Substitutions in a minibinder against D-aminoacyl-tRNA deacylase

The target is D-aminoacyl-tRNA deacylase from Marinobacter nauticus.

Target sequence: MKGLIQRVSEASVAVDGETIARIGPGLLLLLGVERNDTLNEAKELCRKVLSYRVFPDEQGRMNVNVQAAGGSLLVVPQFTLAADTSSGTRPGFSLAAAPELANRLYGDFVAEASGLLGAGRVGTGEFGADMKVALINDGPVTFMLESGQRGSCTKM

Starting binder sequence: GLSIAEILEELLKLFALITRINPGKEVEMSFNAGDPDREPEVMYKAISEGNYEKVMGDPEASEEDKKEFEAMFLSAKAKYEEWKKEQQQ

In silico complex, binder last:
Amino acid sequence: MKGLIQRVSEASVAVDGETIARIGPGLLLLLGVERNDTLNEAKELCRKVLSYRVFPDEQGRMNVNVQAAGGSLLVVPQFTLAADTSSGTRPGFSLAAAPELANRLYGDFVAEASGLLGAGRVGTGEFGADMKVALINDGPVTFMLESGQRGSCTKM
Amino acid sequence: GLSIAEILEELLKLFALITRINPGKEVEMSFNAGDPDREPEVMYKAISEGNYEKVMGDPEASEEDKKEFEAMFLSAKAKYEEWKKEQQQ
């Protein structure tokens, strides 16, 4: 399971012109569910995201995670993160989960995040909708995180 | 031909670049995780119809950032248009 995180001062999701979720300071997460993911991958990535130190301490160093910062998490499902361009599979995403599995594990991720961070600090998108996502980047701070591999991150 | 995965990766890199060069400014993107055949169009429109002018017209963005963005945008546009043509065949 993969997650692209961005530190934001605010972010929101709108569907059909209506805002369905909004957060203040925190993280926007684009979540990509992979074909072989299970609940364990969702829980592991969730813990990694919530513990990732991308908020400044009193000295301005990124030593604080979103929970310690009192921040919120906006979780948006995304297919692109699960794409495998190396195997050349066409059409579609050879590593991406089927929509039913992706939606189920998206829900499992949100439930885990809500349990750890508090439900009032977790916002969600709508799987299968054309989502308009607005954000104000607070940084810039952008990282790709993955379940399973310790230290697996890519600055973007 | 271009794969859908290649187009979506290019558009996602553009999204990341737009947010990197516009710190403290509102950025709007569009996604549809339930429909991979629609997601390239939804993302491309968000970049081409709003974000392009925001980046290129921003007096606070460096010339180097604008040059990097424009080069990546034109590459993604060419690939998107090629991919879209292939979907109509």
């Amino acid at each position: 399971m993969k997650g692209l995180i961005q530190r934001v001062s605010e972010a929101s999701v709108a569907v059909d012109g209506e805002t369905i979720a909004r957060i203040g300071p925190g993280l926007l997460l684009l979540l990509g569910v992979e074909r072989n993911d299970t609940l364990n991958e969702a829980k592991e990535l969730c813990r990694k995201v919530l513990s990732y130190r991308v908020f400044p301490d009193e000295q301005g160093r990124m030593n604080v995670n979103v929970q310690a910062a009192g921040g919120s998490l906006l979780v948006v499902p995304q297919f692109t993160l699960a794409a495998d361009t190396s195997s050349g599979t066409r059409p579609g995403f050879s590593l991406a989960a089927a929509p039913e599995l992706a939606n189920r594990l998206y829900g499992d991720f949100v439930a885990e995040a809500s349990g750890l961070l508090g439900a009032g600090r977790v916002g969600t998108g709508e799987f299968g909708a054309d989502m308009k996502v607005a954000l104000i980047n607070d940084g810039p701070v952008t990282f790709m995180l993955e379940s399973g591999q310790r230290g697996s991150c890519t600055k973007m | 031909g271009l794969s859908i995965a290649e187009i979506l990766e290019e558009l996602l890199k553009l999204f990341a670049l737009i947010t990197r060069i516009n710190p403290g400014k509102e950025v709007e993107m569009s996604f549809n995780a339930g429909d991979p055949d629609r997601e390239p169009e939804v993302m491309y429109k968000a970049i081409s119809e709003g974000n392009y002018e925001k980046v290129m017209g921003d007096p606070e963005a460096s010339e180097e950032d604008k040059k990097e963005f424009e080069a990546m945008f034109l590459s993604a546009k060419a690939k998107y248009e090629e991919w879209k043509k292939e979907q109509q065949q």

All structures and binding outcomes here are computed predictions, not measurements.

1. The first parent, meaning the best design so far, is the starting binder. Its strand residue Ser30, which grazes target Met131 and Lys132, changes to Pro. Against the parent, this is predicted to leave a poorer binder. Pro30 has the same neighbours, but binder Phe15 and Ala33 lose contact with target Gln6 and Gln78, respectively. Proline's constrained backbone probably suits the strand badly. The parent stays.

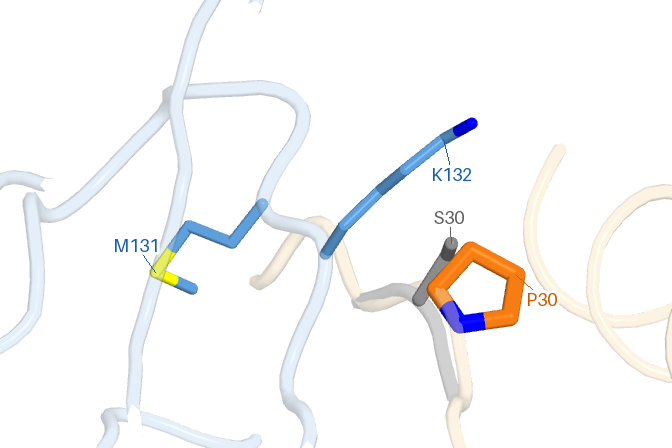
Ser30 to Pro beside target Met131 and Lys132, with the old side chain gray, the new one orange and target residues blue. Throughout, dashed lines are the polar contacts of just the one model drawn; a bond that most other predictions lack is treated as absent in the text.

2. This step combines Ile4 to Val and Phe15 to Glu in the first helix with Ala33 to Met in a loop. On the target, Ile4 touches Gly92; Phe15 touches Gln6, Leu30 and Leu135; and Ala33 touches Pro77, Gln78 and Phe127. Following these substitutions, the target is expected to be bound far worse than by the parent. Val4 and Glu15 make no lasting contact, while Met33 trades target Phe127 for Phe79. A charge facing two leucines is one plausible cause.

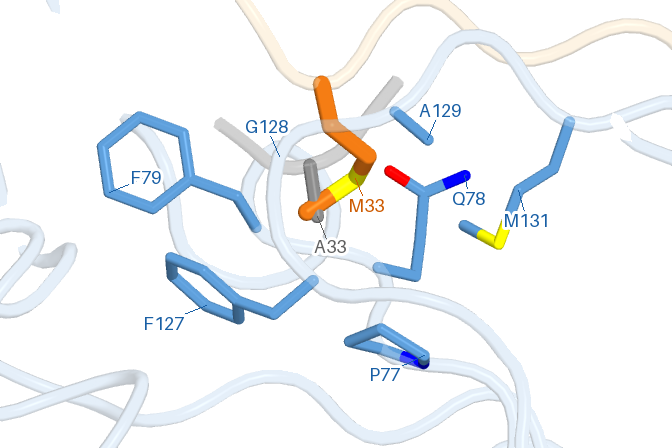
Ala33 to Met, with target Pro77, Gln78, Phe79 and Phe127.

3. Glu28 to Gln in the strand accompanies Gly34 to Glu and Asp35 to Ala in the next loop. Glu28 rests against target Lys132, Gly34 skims target Phe127 and Gly128, and Asp35 has no regular partner. The modelled variant looks like a worse binder than the parent. Gln28 shifts to target Ala134, Glu34 meets target Gly128, and binder Glu39 gains a hydrogen bond to target Gln78. Losing glycine's flexibility, or an acid near the lysine, may outweigh these gains.

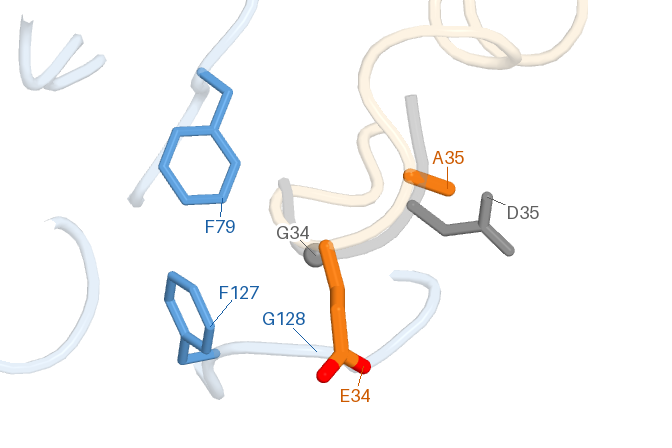
Gly34 to Glu and Asp35 to Ala, with target Phe79, Phe127 and Gly128.

4. Phe31 to Gly is paired with Glu39 to Phe. Strand residue Phe31 lies against target Leu30, Gln78 and Val133 and shares a backbone hydrogen bond with Met131. Glu39, in the second helix, brushes target residues 78 to 80. Against the parent, the pair is predicted to leave a far poorer binder. The variant cannot be placed reliably on the target, perhaps because glycine both removes a hydrophobic anchor and loosens the strand, though Phe39 may contribute.

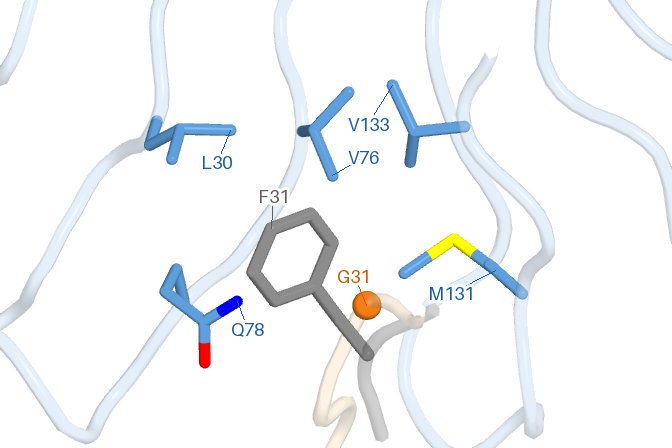
Phe31 to Gly, with target Leu30, Gln78, Met131 and Val133.

5. Pro23 to Asn alters a loop residue in faint contact with target Asn137, Gly139 and Pro140. Following this substitution, the target is expected to be bound better than by the parent. Asn23 settles against target Gly139 and hydrogen bonds to its backbone. Binder Ser3, Glu9 and Thr19 also gain contacts with target Pro91, Thr85 and Asn137, respectively. An amide can satisfy exposed backbone groups as proline cannot, which likely helps. This variant becomes the parent.

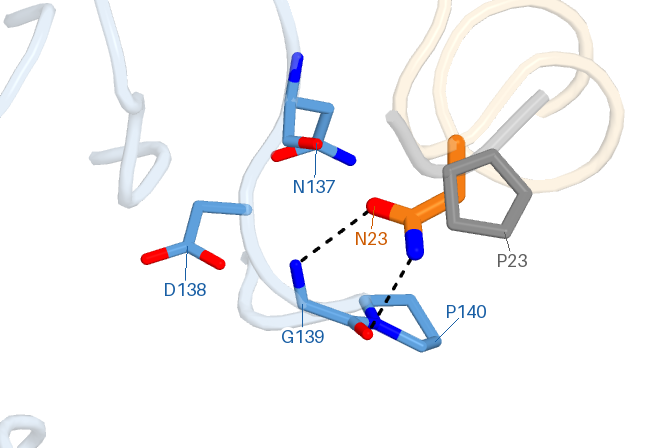
Pro23 to Asn, with target Asn137, Gly139 and Pro140.

6. Gly34 to His adds a side chain where the binder loop skims target Pro99, Phe127 and Gly128. The variant looks, in prediction, like a worse binder than the parent. His34 meets target Gly128, but binder Leu8, Asn32 and Ala33 lose their respective contacts with target Phe79, Ala129 and Gln78. The loop may need glycine's small size or backbone freedom to sit closely.

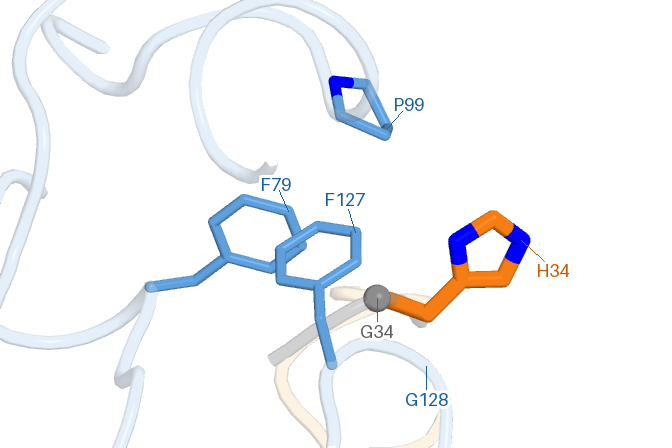
Gly34 to His, with target Pro99, Phe127 and Gly128.

7. Phe15 to Ala comes with Lys25 to Ile and Glu26 to Asn. Phe15 contacts target Gln6, Leu30 and Leu135, while the two loop residues lightly touch target residues 134 to 137. Against the parent, these substitutions are predicted to give a much poorer binder. No dependable bound arrangement emerges. Removing the ring probably leaves a hydrophobic gap, although the loop changes may share the blame.

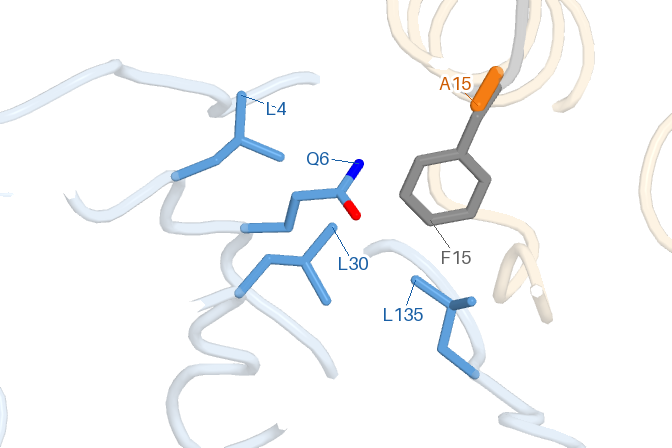
Phe15 to Ala, overlaid on the parent's pose, with target Leu4, Gln6, Leu30 and Leu135.

8. Arg20 to Gln replaces a first-helix residue that leans on target Pro140. Afterwards, the target is expected to be bound about as well as by the parent. Gln20 only grazes target Asn137 and Thr142, suggesting that arginine's reach and charge add little here. The parent keeps Arg20.

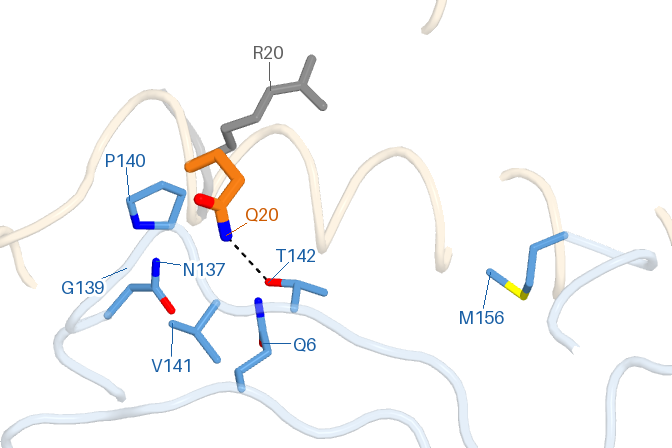
Arg20 to Gln, with target Asn137, Pro140 and Thr142.

9. Ala33 to Trp enlarges the loop residue seated among target Pro77, Gln78 and Phe127. The modelled variant looks like a far worse binder than the parent. Trp33 keeps those partners and adds target Gly32, Val33, Phe79 and Ala102, but binder Ser3 and Glu9 lose target Pro91 and Thr85. Accommodating the indole probably displaces the binder, so more local contact need not mean a better fit.

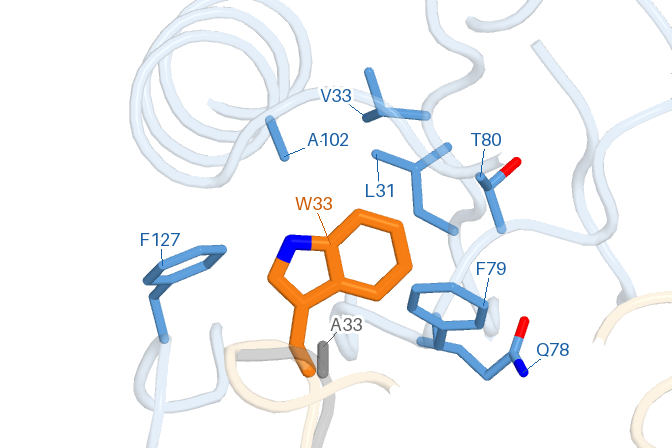
Ala33 to Trp, with target Val33, Gln78, Phe79, Ala102 and Phe127.

10. Asn32 to Asp is combined with Val42 to Glu. Loop residue Asn32 touches target Ala129 and hydrogen bonds to target Asp130, which Val42 just reaches from the second helix. Against the parent, the pair is predicted to weaken binding greatly. Asp32 loses the hydrogen bond, and Glu42 puts a negative charge near Asp130. Repulsion is the likely problem, despite a new hydrogen bond from binder Ser30 to target Lys132.

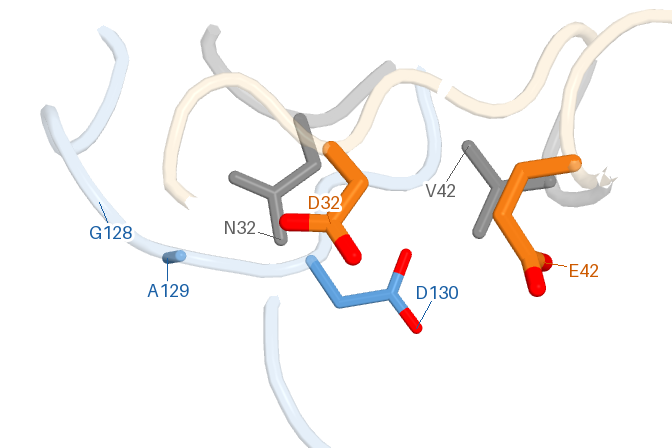
Asn32 to Asp and Val42 to Glu, with target Gly128, Ala129 and Asp130.

11. Phe15 to Tyr and Ala16 to Leu change neighbours in the first helix. Phe15 sits against target Gln6, Leu30 and Leu135, and Ala16 scarcely reaches target Met156. Following these substitutions, the target is expected to be bound better than by the parent. Tyr15 gives up Leu30 but keeps the other contacts and hydrogen bonds to Gln6. Leu16 meets target Leu4, and binder Glu39 gains a hydrogen bond to target Thr80. The hydroxyl, the added nonpolar surface or both may be responsible. Both substitutions carry forward.

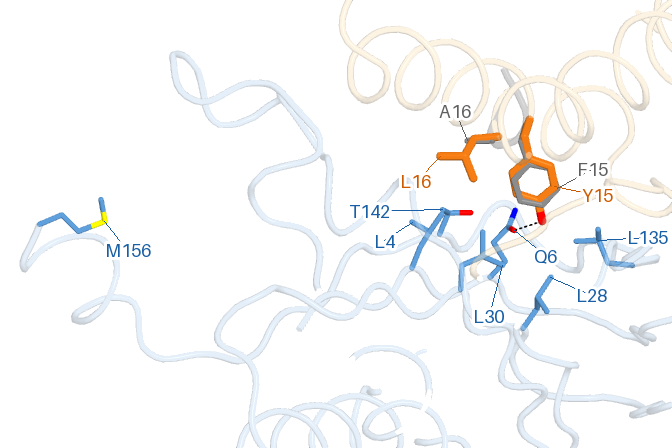
Phe15 to Tyr and Ala16 to Leu, with target Leu4, Gln6, Leu135 and Met156.

12. Ile4 to Leu is tried with Met29 to Trp. Ile4 now touches target Phe93, and strand residue Met29 pairs its backbone with target Val133. The computed variant looks like a much worse binder than the parent. Its position on the target is uncertain. A bulky tryptophan might obstruct strand pairing, but its effect cannot be separated from that of the new leucine.

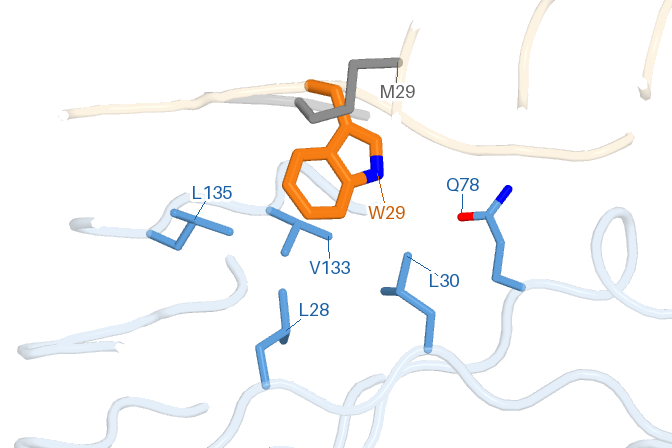
Met29 to Trp, with target Leu28, Leu30, Val133 and Leu135.

13. This step makes Asn22 to Leu in the first helix, Glu26 to Val in the adjoining loop and Phe73 to Tyr in the fourth helix. Only Glu26 steadily contacts the target, touching Ala134 and lying near the like-charged Glu10. Against the parent, the set is predicted to give a better binder. Val26 rests on target Ile136, binder Asn32 adds packing against target Asp130, and Leu22 and Tyr73 find no stable target partner. Trading repulsion for nonpolar contact is a plausible reason, though Val26 is not tested alone. All three join the parent.

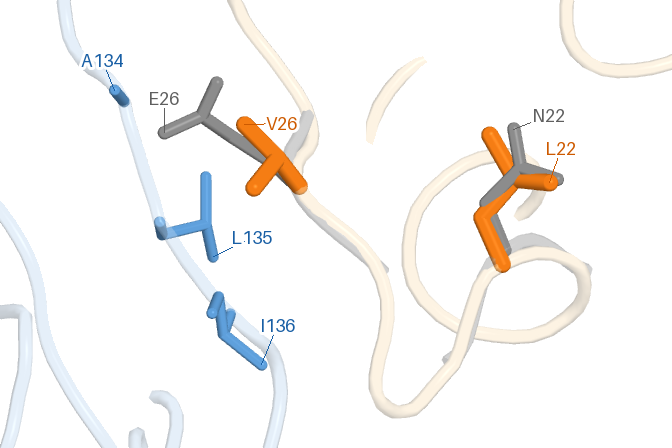
Glu26 to Val and Asn22 to Leu, with target Ala134, Leu135 and Ile136.

14. Ser30 to Thr revisits the strand position that grazes target Met131 and Lys132. Following the substitution, the target is expected to be bound about as well as before. Thr30 touches target Asp130, while binder Asn32 loses packing there and binder Leu8 loses target Phe93. Unlike proline, threonine suits strands, which may explain the tolerance. Ser30 is retained.

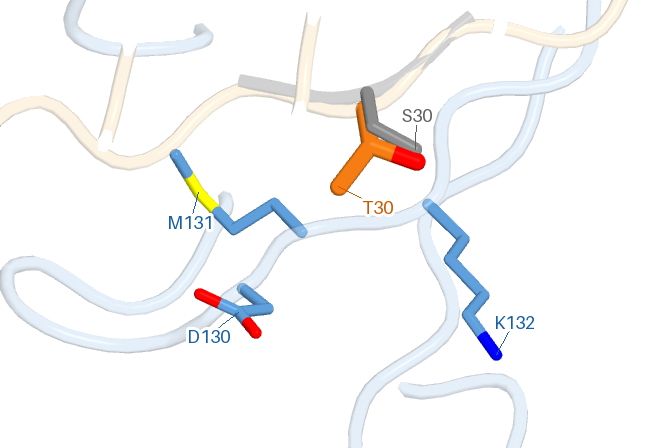
Ser30 to Thr, with target Asp130, Met131 and Lys132.

15. Phe31 to Ile, Asn32 to Glu and Gly34 to Leu span the strand's end and the following loop. On the target, Phe31 contacts Leu30, Gln78 and Val133, Asn32 hydrogen bonds to Asp130, and Gly34 skims Pro99, Phe127 and Gly128. The modelled variant looks far worse at binding than the parent. Ile31 keeps target Val133 and the backbone bond to Met131 but loses Leu30 and Gln78. Glu32 brings like charge to Asp130, and Leu34 meets target Phe79 and Phe127. Lost packing, repulsion and crowding could all contribute.

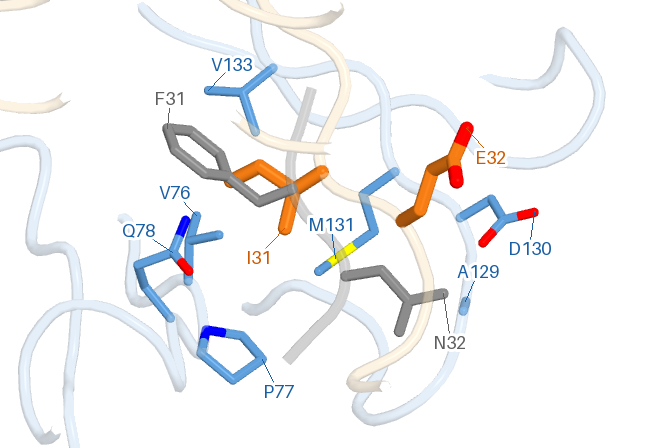
Phe31 to Ile and Asn32 to Glu, with target Gln78, Asp130, Met131 and Val133.

16. Lys25 to Glu reverses the charge of a loop residue that brushes target Leu135, Ile136 and Asn137. Against the parent, this is predicted to leave binding essentially unchanged. Glu25 has the same faint contacts, although binder Leu8 loses target Phe93. The side chain probably lies too far out for its charge to matter. Lys25 stays.

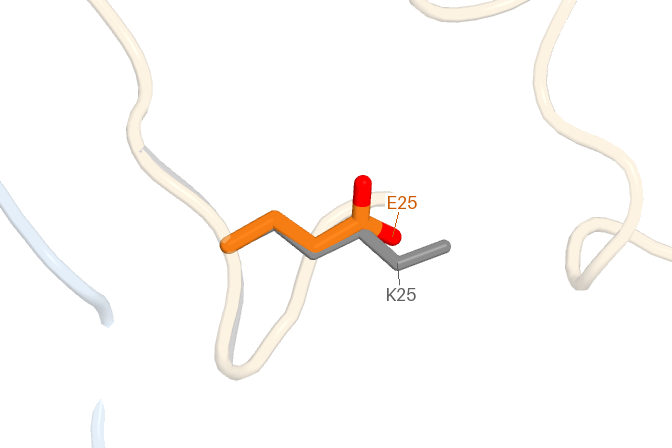
Lys25 to Glu, with no target residue near enough to draw.

17. Ala5 to His enlarges a first-helix residue at the edge of target Ala83, Asp84 and Gly92. With this substitution, the target is expected to be bound about as well as by the parent. His5 rests against Ala83, and binder Leu12 gains target Leu81. These added contacts bring no evident benefit, and the substitution is not kept.

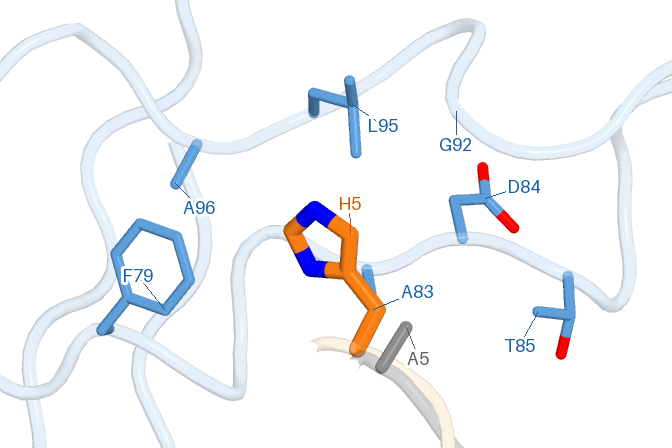
Ala5 to His, with target Ala83, Asp84 and Gly92.

18. Ala5 to Leu, Tyr15 to Lys and Arg38 to Lys come together. Ala5 borders target Ala83, Tyr15 engages target Gln6 and Leu135, and Arg38 in the second helix forms a salt bridge with target Asp130. The variant looks, in prediction, like a far worse binder than the parent. Leu5 touches Ala83 and Lys38 preserves the salt bridge, but Lys15 holds no lasting contact. Losing the aromatic ring is the likeliest cause, consistent with steps 2 and 7. The parent stands.

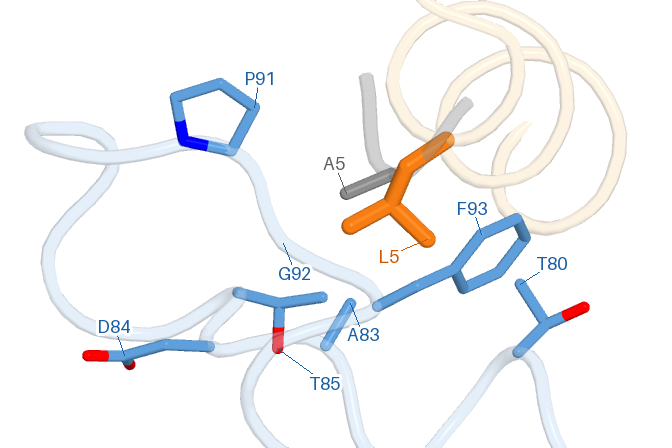
Ala5 to Leu, with target Ala83, Asp84 and Gly92.

The best design comes from step 13 and carries Phe15 to Tyr, Ala16 to Leu, Asn22 to Leu, Pro23 to Asn, Glu26 to Val and Phe73 to Tyr. It is predicted to bind far better than the starting binder, with a confidently modelled interface.

Final binder sequence: GLSIAEILEELLKLYLLITRILNGKVVEMSFNAGDPDREPEVMYKAISEGNYEKVMGDPEASEEDKKEFEAMYLSAKAKYEEWKKEQQQ

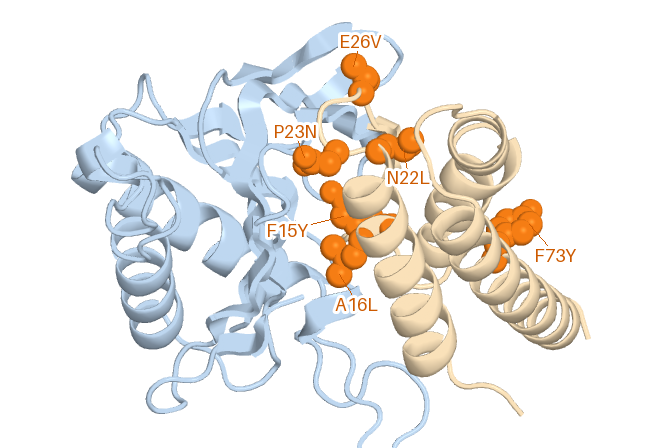
The final complex, with the target pale blue, the binder pale orange and side chains that differ from the start as orange spheres.

For this target, the predictions favor a binder whose backbone at Gly24, Val27, Met29 and Phe31 pairs with target Asn137, Leu135, Val133 and Met131. They favor aromatic rings at binder positions 15 and 31, although every loss of either ring comes with other substitutions. Around these, they favor nonpolar side chains: Ile4, Leu8, Leu12 and Pro36 over target Phe79, Thr80 and Phe93, Leu16 against target Leu4 and Met156, and Val26 against target Ile136.

The favored polar contacts join binder Tyr15 and Thr19 to target Gln6, Asn23 to target Asn137 and Gly139, Asn32 and Arg38 to target Asp130, and Glu39 to target residues 78 to 80. Binder positions 5, 20, 25 and 30 tolerate some change. The predictions favor keeping Ala33 and Gly34 small and avoiding proline at position 30. Less certainly, they favor avoiding tryptophan at position 29, charge at position 15, and acidic side chains near target Asp130 or Glu10.